Biochemist: Which surface of the target does this nanobody cover? The target is an HD domain-containing protein from a marine sediment metagenome, possibly just one domain of it.

Target sequence: MTKRDFIRMAKWISENTSADEEWAHIRASHIKFVCHIAEEAEKLQGNRKVFEKELFLRAIVHYDKERKTEK

Starting nanobody: QVQLVETGGGLVQAGGSLRLSCAASGNIFSINNMGWFRQAPGKQRELVAAISSVGIEAYADSVKGRFTISRDNTKGSVYLQMNSLKPEDTAVYYCAAHVSRPGRPGVTYWGRGTQVTVSS

Predicted complex (target, then binder):
Amino acid sequence: MTKRDFIRMAKWISENTSADEEWAHIRASHIKFVCHIAEEAEKLQGNRKVFEKELFLRAIVHYDKERKTEK
Amino acid sequence: QVQLVETGGGLVQAGGSLRLSCAASGNIFSINNMGWFRQAPGKQRELVAAISSVGIEAYADSVKGRFTISRDNTKGSVYLQMNSLKPEDTAVYYCAAHVSRPGRPGVTYWGRGTQVTVSS
């Protein structure tokens, strides 16, 4: 899996879950799932780290904001 | 423009079970999250369980292992199986749905609520 794959996952989460506080648990469950997938991919790729959780979280926020500024 | 109708509440003894159902009508294919929230007297409304359009689930810690959420996307329905009920589960239970809107922040729609009372 590549950095581009995780960016695509961040976009999907932004579009298909909610940033609203009442729904935070369900978004958190999606993020946890991606973190698990990233750990398994690192094992298969021989310790090469591609996933950075903080960058992934920032990408989700970026796509949330991008959608709010469109008319 | 989603309306939500809850059914299945009632009075049950501790240790018992109830199954809540919620039917959505209107623009059901724009719903991304569905879930159950509850509010006991004098307390704030809290999440019980939620389920995404792709079936990822989330639960409050207080109900894990006892409650199960499920969803039928084609009917726009969500269900809550409540087992091993405790008096602390006594509350009004609200169905909720989050709807995506093109170019706008999404909106959460709420049902009227159904009373669940667990006697000791």
């Amino acid at each position: 899996m590549t950095k581009r794959d995780f960016i695509r996952m961040a976009k999907w989460i932004s579009e298909n879950t909610s940033a609203d506080e009442e729904w935070a648990h369900i978004r958190a469950s999606h993020i946890k799932f991606v973190c698990h997938i990233a750990e398994e991919a690192e094992k298969l790729q021989g310790n090469r780290k591609v996933f950075e959780k903080e960058l992934f979280l920032r990408a989700i926020v970026h796509y949330d904001k991008e959608r709010k500024t469109e008319k | 423009q989603v309306q939500l109708v809850e059914t299945g509440g009632g009075l049950v003894q501790a240790g018992g079970s109830l199954r809540l159902s919620c039917a959505a009508s209107g623009n059901i294919f724009s719903i991304n999250n569905m879930g159950w929230f509850r509010q006991a007297p004098g307390k704030q409304r809290e999440l019980v369980a939620a389920i995404s359009s792709v079936g990822i689930e989330a639960y409050a810690d207080s109900v894990k292992g006892r409650f199960t959420i499920s969803r039928d996307n084609t009917k726009g329905s969500v269900y809550l199986q409540m087992n091993s009920l405790k008096p602390e589960d006594t509350a009004v239970y609200y169905c909720a749905a989050h709807v995506s809107r093109p170019g706008r922040p999404g909106v959460t729609y709420w049902g009227r609520g159904t009373q669940v009372t667990v006697s000791s």

Structural biologist: It covers parts of two helices and the loop between them, from Trp12 to Phe33 of the target. Numbering is sequential along each chain, with no antibody scheme. All structures here are computed, and each substitution's effect is inferred from a prediction rather than measured.

Biochemist: Imagine a version differing only by G106R, in CDR3. How would its affinity compare?

Structural biologist: It is predicted to be higher, so this becomes the parent, the best design so far. Glycine makes no steady contact, whereas arginine hydrogen-bonds to the target backbone at Ser14 and Thr17 and rests against Ser18 and Arg67. The binder's Asn32, Asn33 and Ser100 also gain hydrogen bonds. Together these apparently outweigh the repulsion expected from target Arg27 and Arg67.

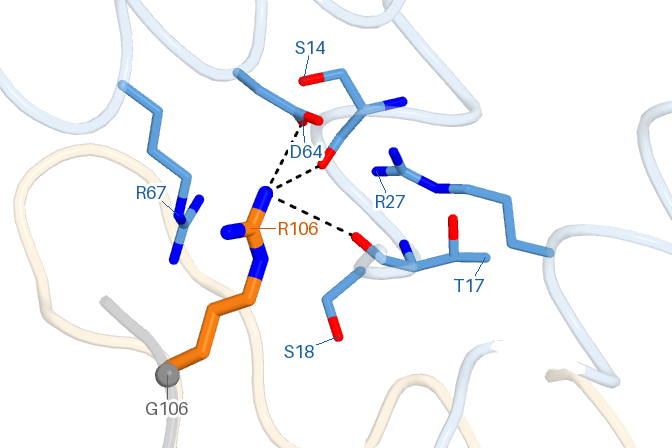
G106R near target Ser14, Thr17 and Arg67, with the old side chain gray, the new one orange and target residues blue. Each close-up shows one of several predicted models, with close polar atoms joined by dashes; some don't hold up in repeat predictions, and the text doesn't count them.

Biochemist: With A50V, H98W and R106D together, is binding stronger or weaker?

Structural biologist: Far weaker, by prediction, with no reliable pose. Two side chains that touch target Trp23 grow larger, and the binder's Arg106 gives way to an acid that cannot donate its hydrogen bonds. Any of the three could be responsible.

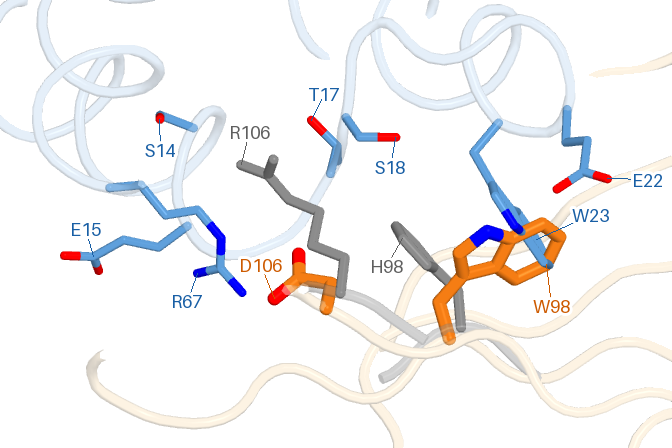
R106D and H98W laid onto the parent's pose, near target Ser14, Thr17 and Trp23.

Biochemist: Would S52N, in CDR2, hurt binding?

Structural biologist: Yes, it's predicted to hurt. Asparagine keeps serine's contact with target Ile26 but loses its hydrogen bond to His30. The larger side chain may fit poorly here.

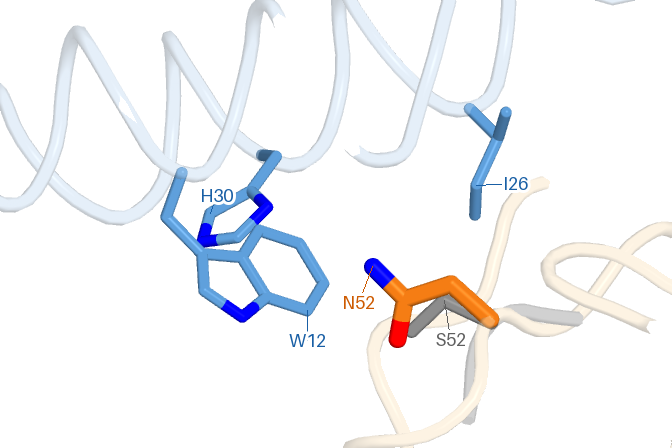
S52N beside target Ile26 and His30.

Biochemist: How would affinity compare with G35A, in CDR1?

Structural biologist: Predicted affinity is roughly unchanged, and the parent stays. Glycine only grazes target Trp23. Alanine presses against it, but the binder's Phe37 and Ala50 lose contact with that ring, which looks like an even trade.

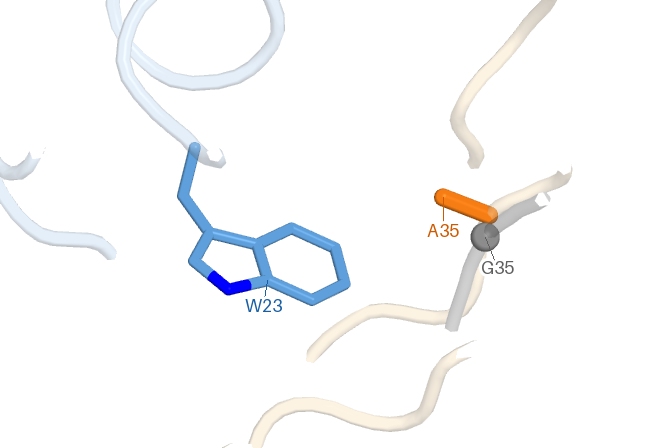
G35A beside target Trp23.

Biochemist: And S52G: stronger or weaker?

Structural biologist: Neither; the prediction is about equal, so serine stays. Glycine hardly reaches target Ile26 or His30. The serine hydrogen bond therefore seems dispensable, which points to size as asparagine's problem.

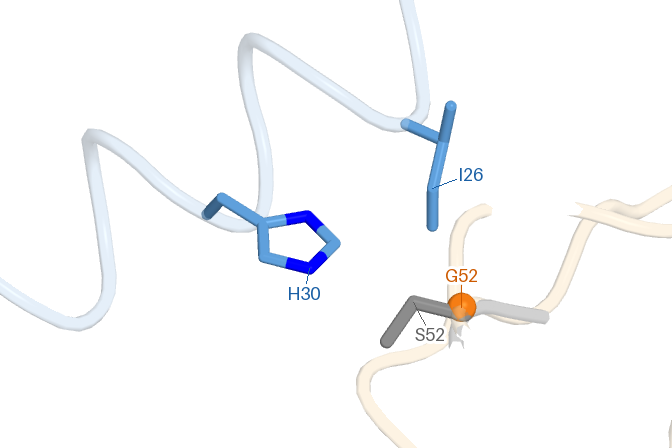
S52G near target Ile26 and His30.

Biochemist: Would N33E, in CDR1, hurt?

Structural biologist: Yes, it's predicted to hurt badly, and no dependable pose emerges. Asparagine hydrogen-bonds to the backbone of target Asn16 and lies against Trp23. Putting a charge beside that ring, partly away from water, is probably costly.

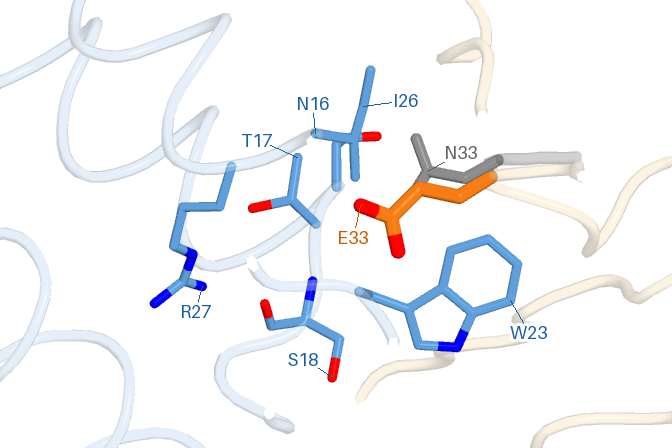
N33E near target Asn16, Trp23 and Ile26.

Biochemist: Suppose the only change is S100E, in CDR3. What happens to affinity?

Structural biologist: It is predicted to fall. Serine hydrogen-bonds to target Arg67 and the Glu15 backbone, while glutamate merely brushes Glu15 and Asn16. The binder's Arg104 and Arg106 also lose contacts with target Arg67. No salt bridge forms, and target Glu15 may repel the new acid.

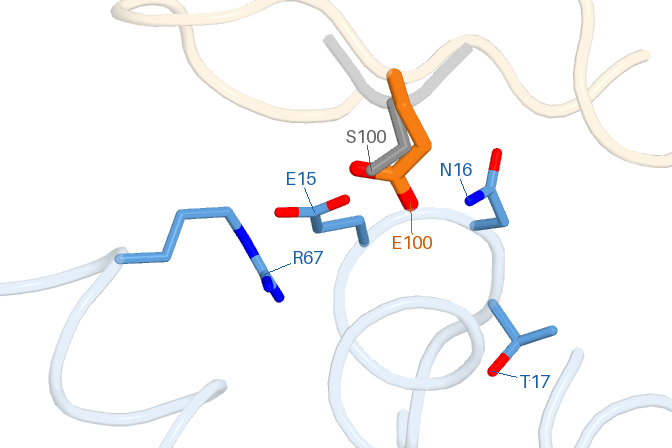
S100E near target Glu15, Asn16 and Arg67.

Biochemist: Is the M34V variant, in CDR1, stronger or weaker?

Structural biologist: Weaker, in the prediction. Both side chains scarcely touch target Trp23, so the effect is presumably indirect. CDR3 gains some contacts, while the binder's Asn32 loses its hydrogen bond to target Asn16 and its Ala50 slips off Trp23.

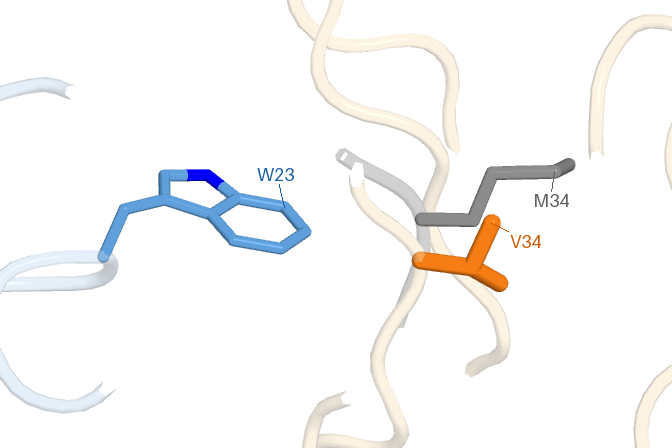
M34V near target Trp23.

Biochemist: Would N33L hurt how the binder sticks?

Structural biologist: No, it's predicted to help, and it joins the parent. Leucine gives up asparagine's backbone hydrogen bond but nestles against target Thr17, Trp23 and Ile26. Filling this largely nonpolar patch appears to be worth more, even though the binder's Asn32 loses a hydrogen bond too.

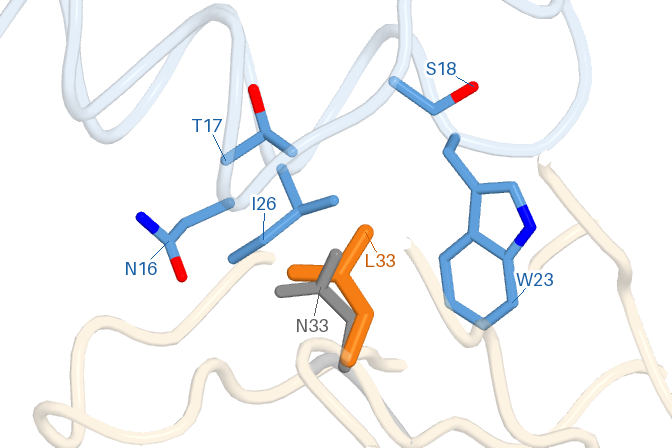
N33L among target Thr17, Trp23 and Ile26.

Biochemist: How would L33A compare with that parent?

Structural biologist: Its predicted affinity is lower. Alanine still touches target Trp23 but falls short of Thr17 and Ile26. Although the binder's Asn32 regains its hydrogen bond, the site seems to need nonpolar bulk.

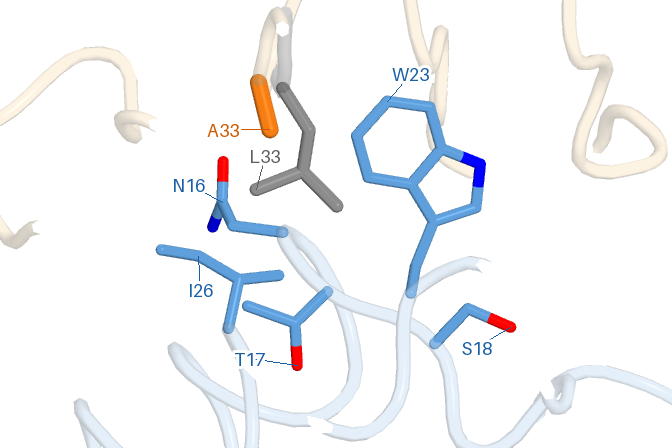
L33A near target Thr17, Trp23 and Ile26.

Biochemist: Take S100D, R101K and T108F together, all in CDR3. Stronger or weaker?

Structural biologist: Much weaker, as modelled, with no trustworthy placement. In the parent, Ser100 and the backbone of Arg101 bond to target Arg67, while Thr108 bonds to target Trp23. An acid at 100 recalls S100E, and phenylalanine has no hydroxyl, but this step cannot separate the causes.

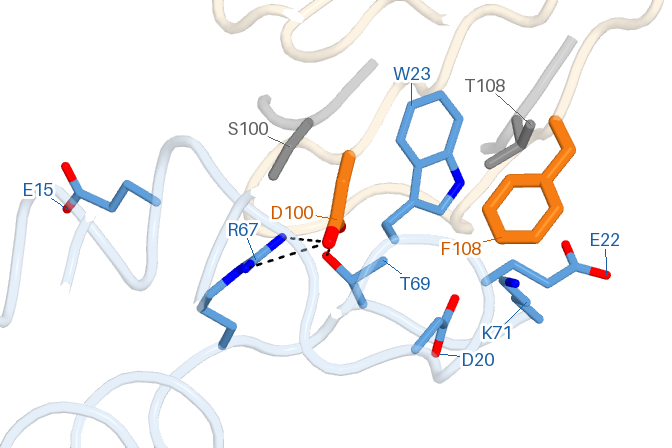
T108F and S100D near target Glu15, Trp23 and Arg67.

Biochemist: Would N32L, S100L and T108V together hurt?

Structural biologist: Yes, severely, according to the prediction, and the pose is again uncertain. The binder's Asn32 lies against target Asn16, and its Ser100 and Thr108 both make hydrogen bonds. All three turn nonpolar, which may suit those polar contacts poorly, though none is tested alone.

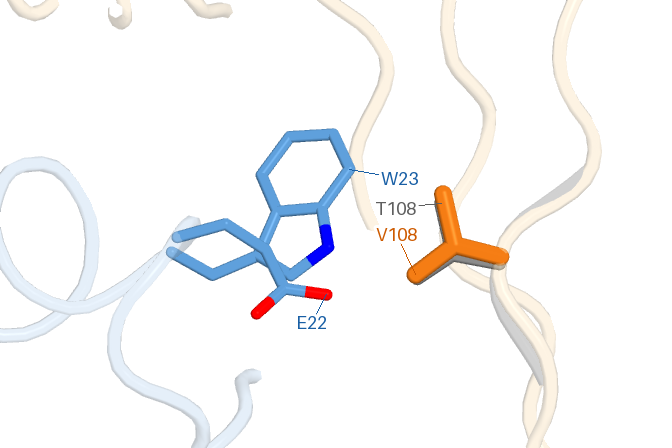
T108V laid onto the parent's pose, beside target Glu22 and Trp23.

Biochemist: Imagine a version with N32K, S53I and H98F. How would its affinity compare?

Structural biologist: It is predicted to be higher, and all three carry forward. Lys32 keeps the contact with target Asn16. Ile53, in CDR2, settles on target Trp12, which serine hardly reached. Phe98 adds target Thr17 to histidine's contacts with Ser18 and Trp23. The binder's Arg106 gains a bond to the target's Glu15 backbone, while binder residues 100, 101 and 104 lose theirs to Arg67. Better nonpolar packing is a plausible reason, but no single substitution can take the credit.

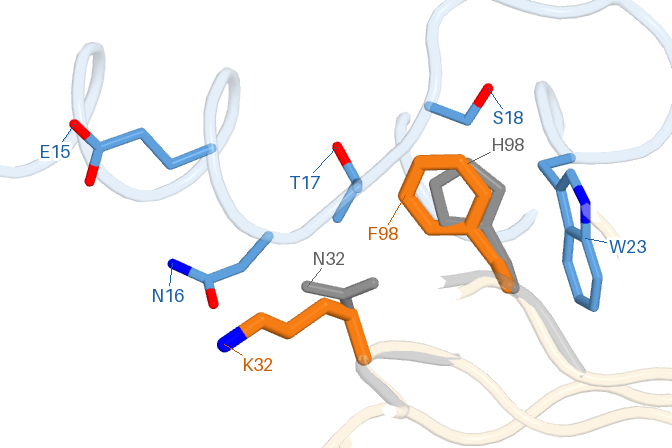
H98F and N32K near target Asn16, Thr17, Ser18 and Trp23.

Biochemist: For G35S, is the word stronger or weaker?

Structural biologist: Weaker, by a large predicted margin. Like alanine earlier, serine meets target Trp23 and displaces the binder's Phe37 and Ala50 from it. This time Arg106 also loses its bond to target Thr17. A hydroxyl may be less welcome here than a plain methyl, though the parents differ too.

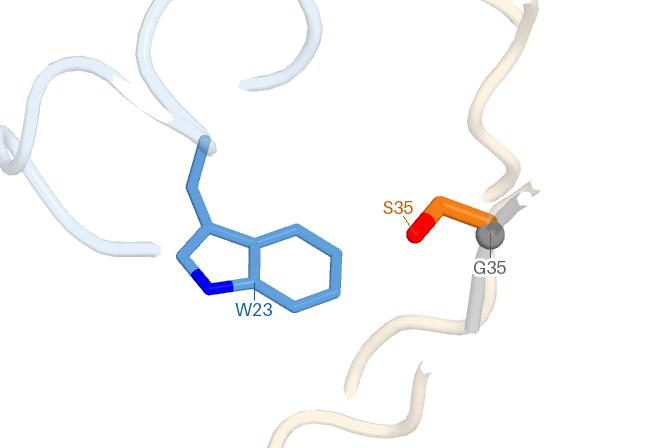
G35S beside target Trp23.

Biochemist: Would K32M, E57Y and T108S together hurt?

Structural biologist: Yes, a loss is predicted. Met32 still touches target Asn16, and Tyr57 keeps the backbone bond to target Ser29. Ser108 keeps threonine's hydrogen bond to target Trp23, but loses both the packing against it and the bond to Glu22. The binder's Ala50 and Tyr59 also lose contacts. The change at 108 is a suspect, but it isn't isolated.

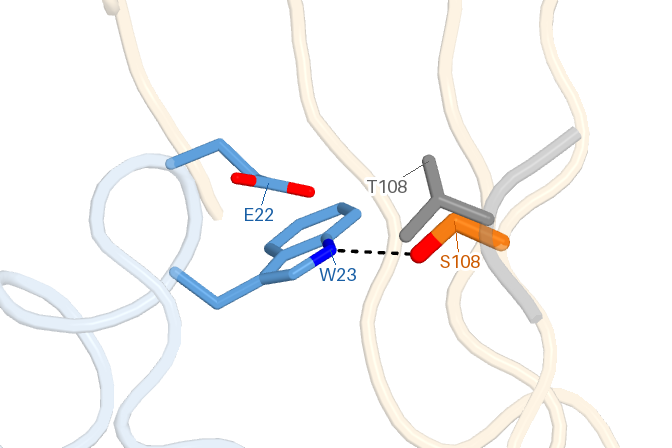
T108S beside target Glu22 and Trp23.

Biochemist: How would affinity compare with M34E alone?

Structural biologist: It is predicted to be comparable, and methionine stays. Either residue only skims target Trp23, and nothing else shifts. The contacts don't explain why glutamate is tolerated where valine was not.

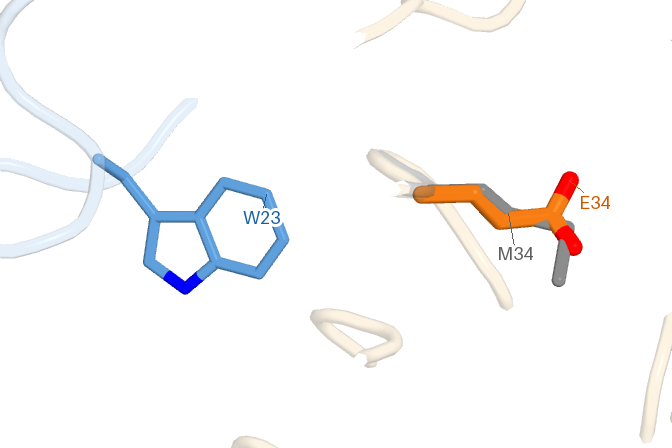
M34E near target Trp23.

Biochemist: With R106F, stronger or weaker?

Structural biologist: Far weaker, the prediction says. Phenylalanine still leans on target Arg67 and removes the like-charge pairing, but it cannot make arginine's bonds to the target backbone at Ser14, Glu15 and Thr17. Those bonds seem to matter much more than bulk.

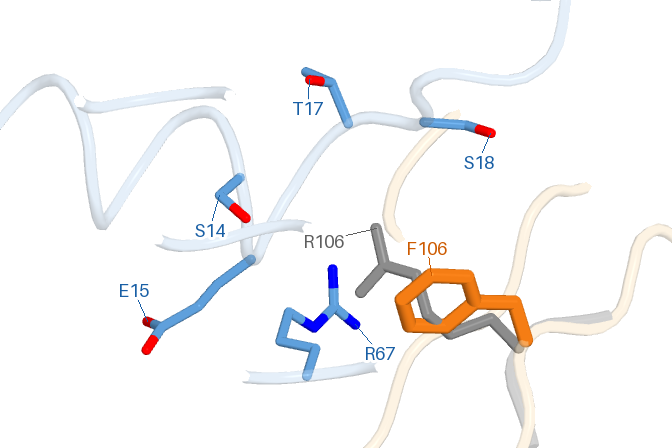
R106F near target Ser14, Glu15, Thr17 and Arg67.

Biochemist: Would I56Q, in CDR2, hurt?

Structural biologist: Yes, it's expected to. Isoleucine lies across target Ser29, His30 and Phe33. Glutamine adds a contact with Ile26 and a hydrogen bond to Ser29 but leaves Phe33, and the binder's Tyr59 loses its backbone bond to target His25. The new polar contact apparently fails to repay these losses.

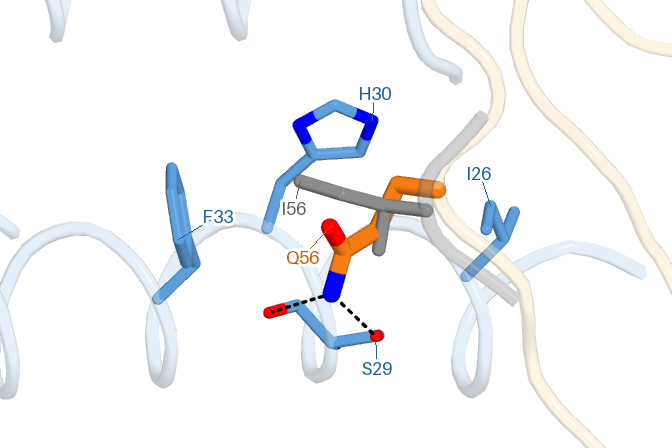
I56Q near target Ile26, Ser29, His30 and Phe33.

Biochemist: And if the parent changes only by S52D?

Structural biologist: Predicted affinity drops sharply, and there is no credible pose. Serine bonds to target His30, but glycine showed that this can be spared. Aspartate more likely repeats asparagine's crowding and adds a charge close to target Ile26.

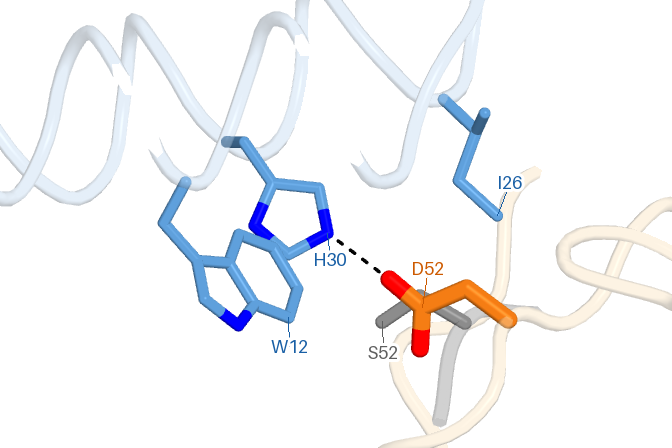
S52D near target Trp12, Ile26 and His30.

Biochemist: Which design comes out best overall?

Structural biologist: The one carrying G106R, N33L, N32K, S53I and H98F. It is predicted to bind far better than the start, with a confidently modelled interface.

Final sequence: QVQLVETGGGLVQAGGSLRLSCAASGNIFSIKLMGWFRQAPGKQRELVAAISIVGIEAYADSVKGRFTISRDNTKGSVYLQMNSLKPEDTAVYYCAAFVSRPGRPRVTYWGRGTQVTVSS

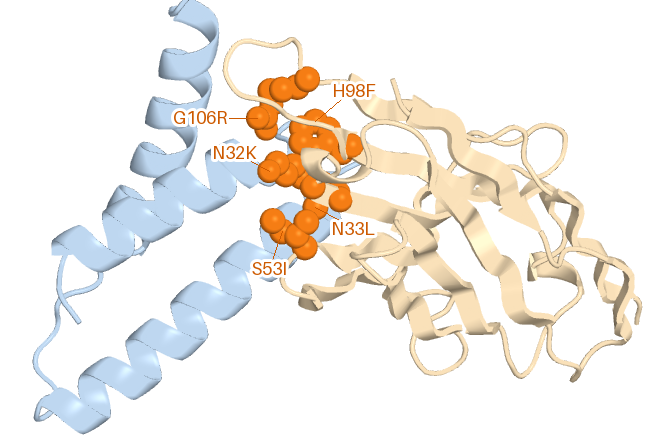
The final complex, with the target pale blue, the binder pale orange and side chains that differ from the start as orange spheres.

Biochemist: So what does this target want from a binder?

Structural biologist: The predictions favor a largely nonpolar cradle around target Trp23 and Ile26, formed by the binder's Leu33, Phe37, Ala50, Ala96 and Phe98. The evidence is clearest at 33, where leucine beats smaller, polar and charged residues. They also favor isoleucine at 56 against target Phe33. The binder's Ile53 and Val54 cover target Trp12, although Ile53, like Phe98 and Lys32, is supported only as part of a group.

Among polar contacts, they favor arginine at 106, donating hydrogen bonds to the target backbone. Threonine at 108 is worth keeping beside target Glu22 and Trp23, though it is never changed alone. Binder positions 35 and 52 do best small: glycine or alanine at 35, serine or glycine at 52. The predictions argue against acids at binder positions 33, 52 and 100, asparagine at 52, serine at 35, valine at 34, glutamine at 56 and phenylalanine at 106.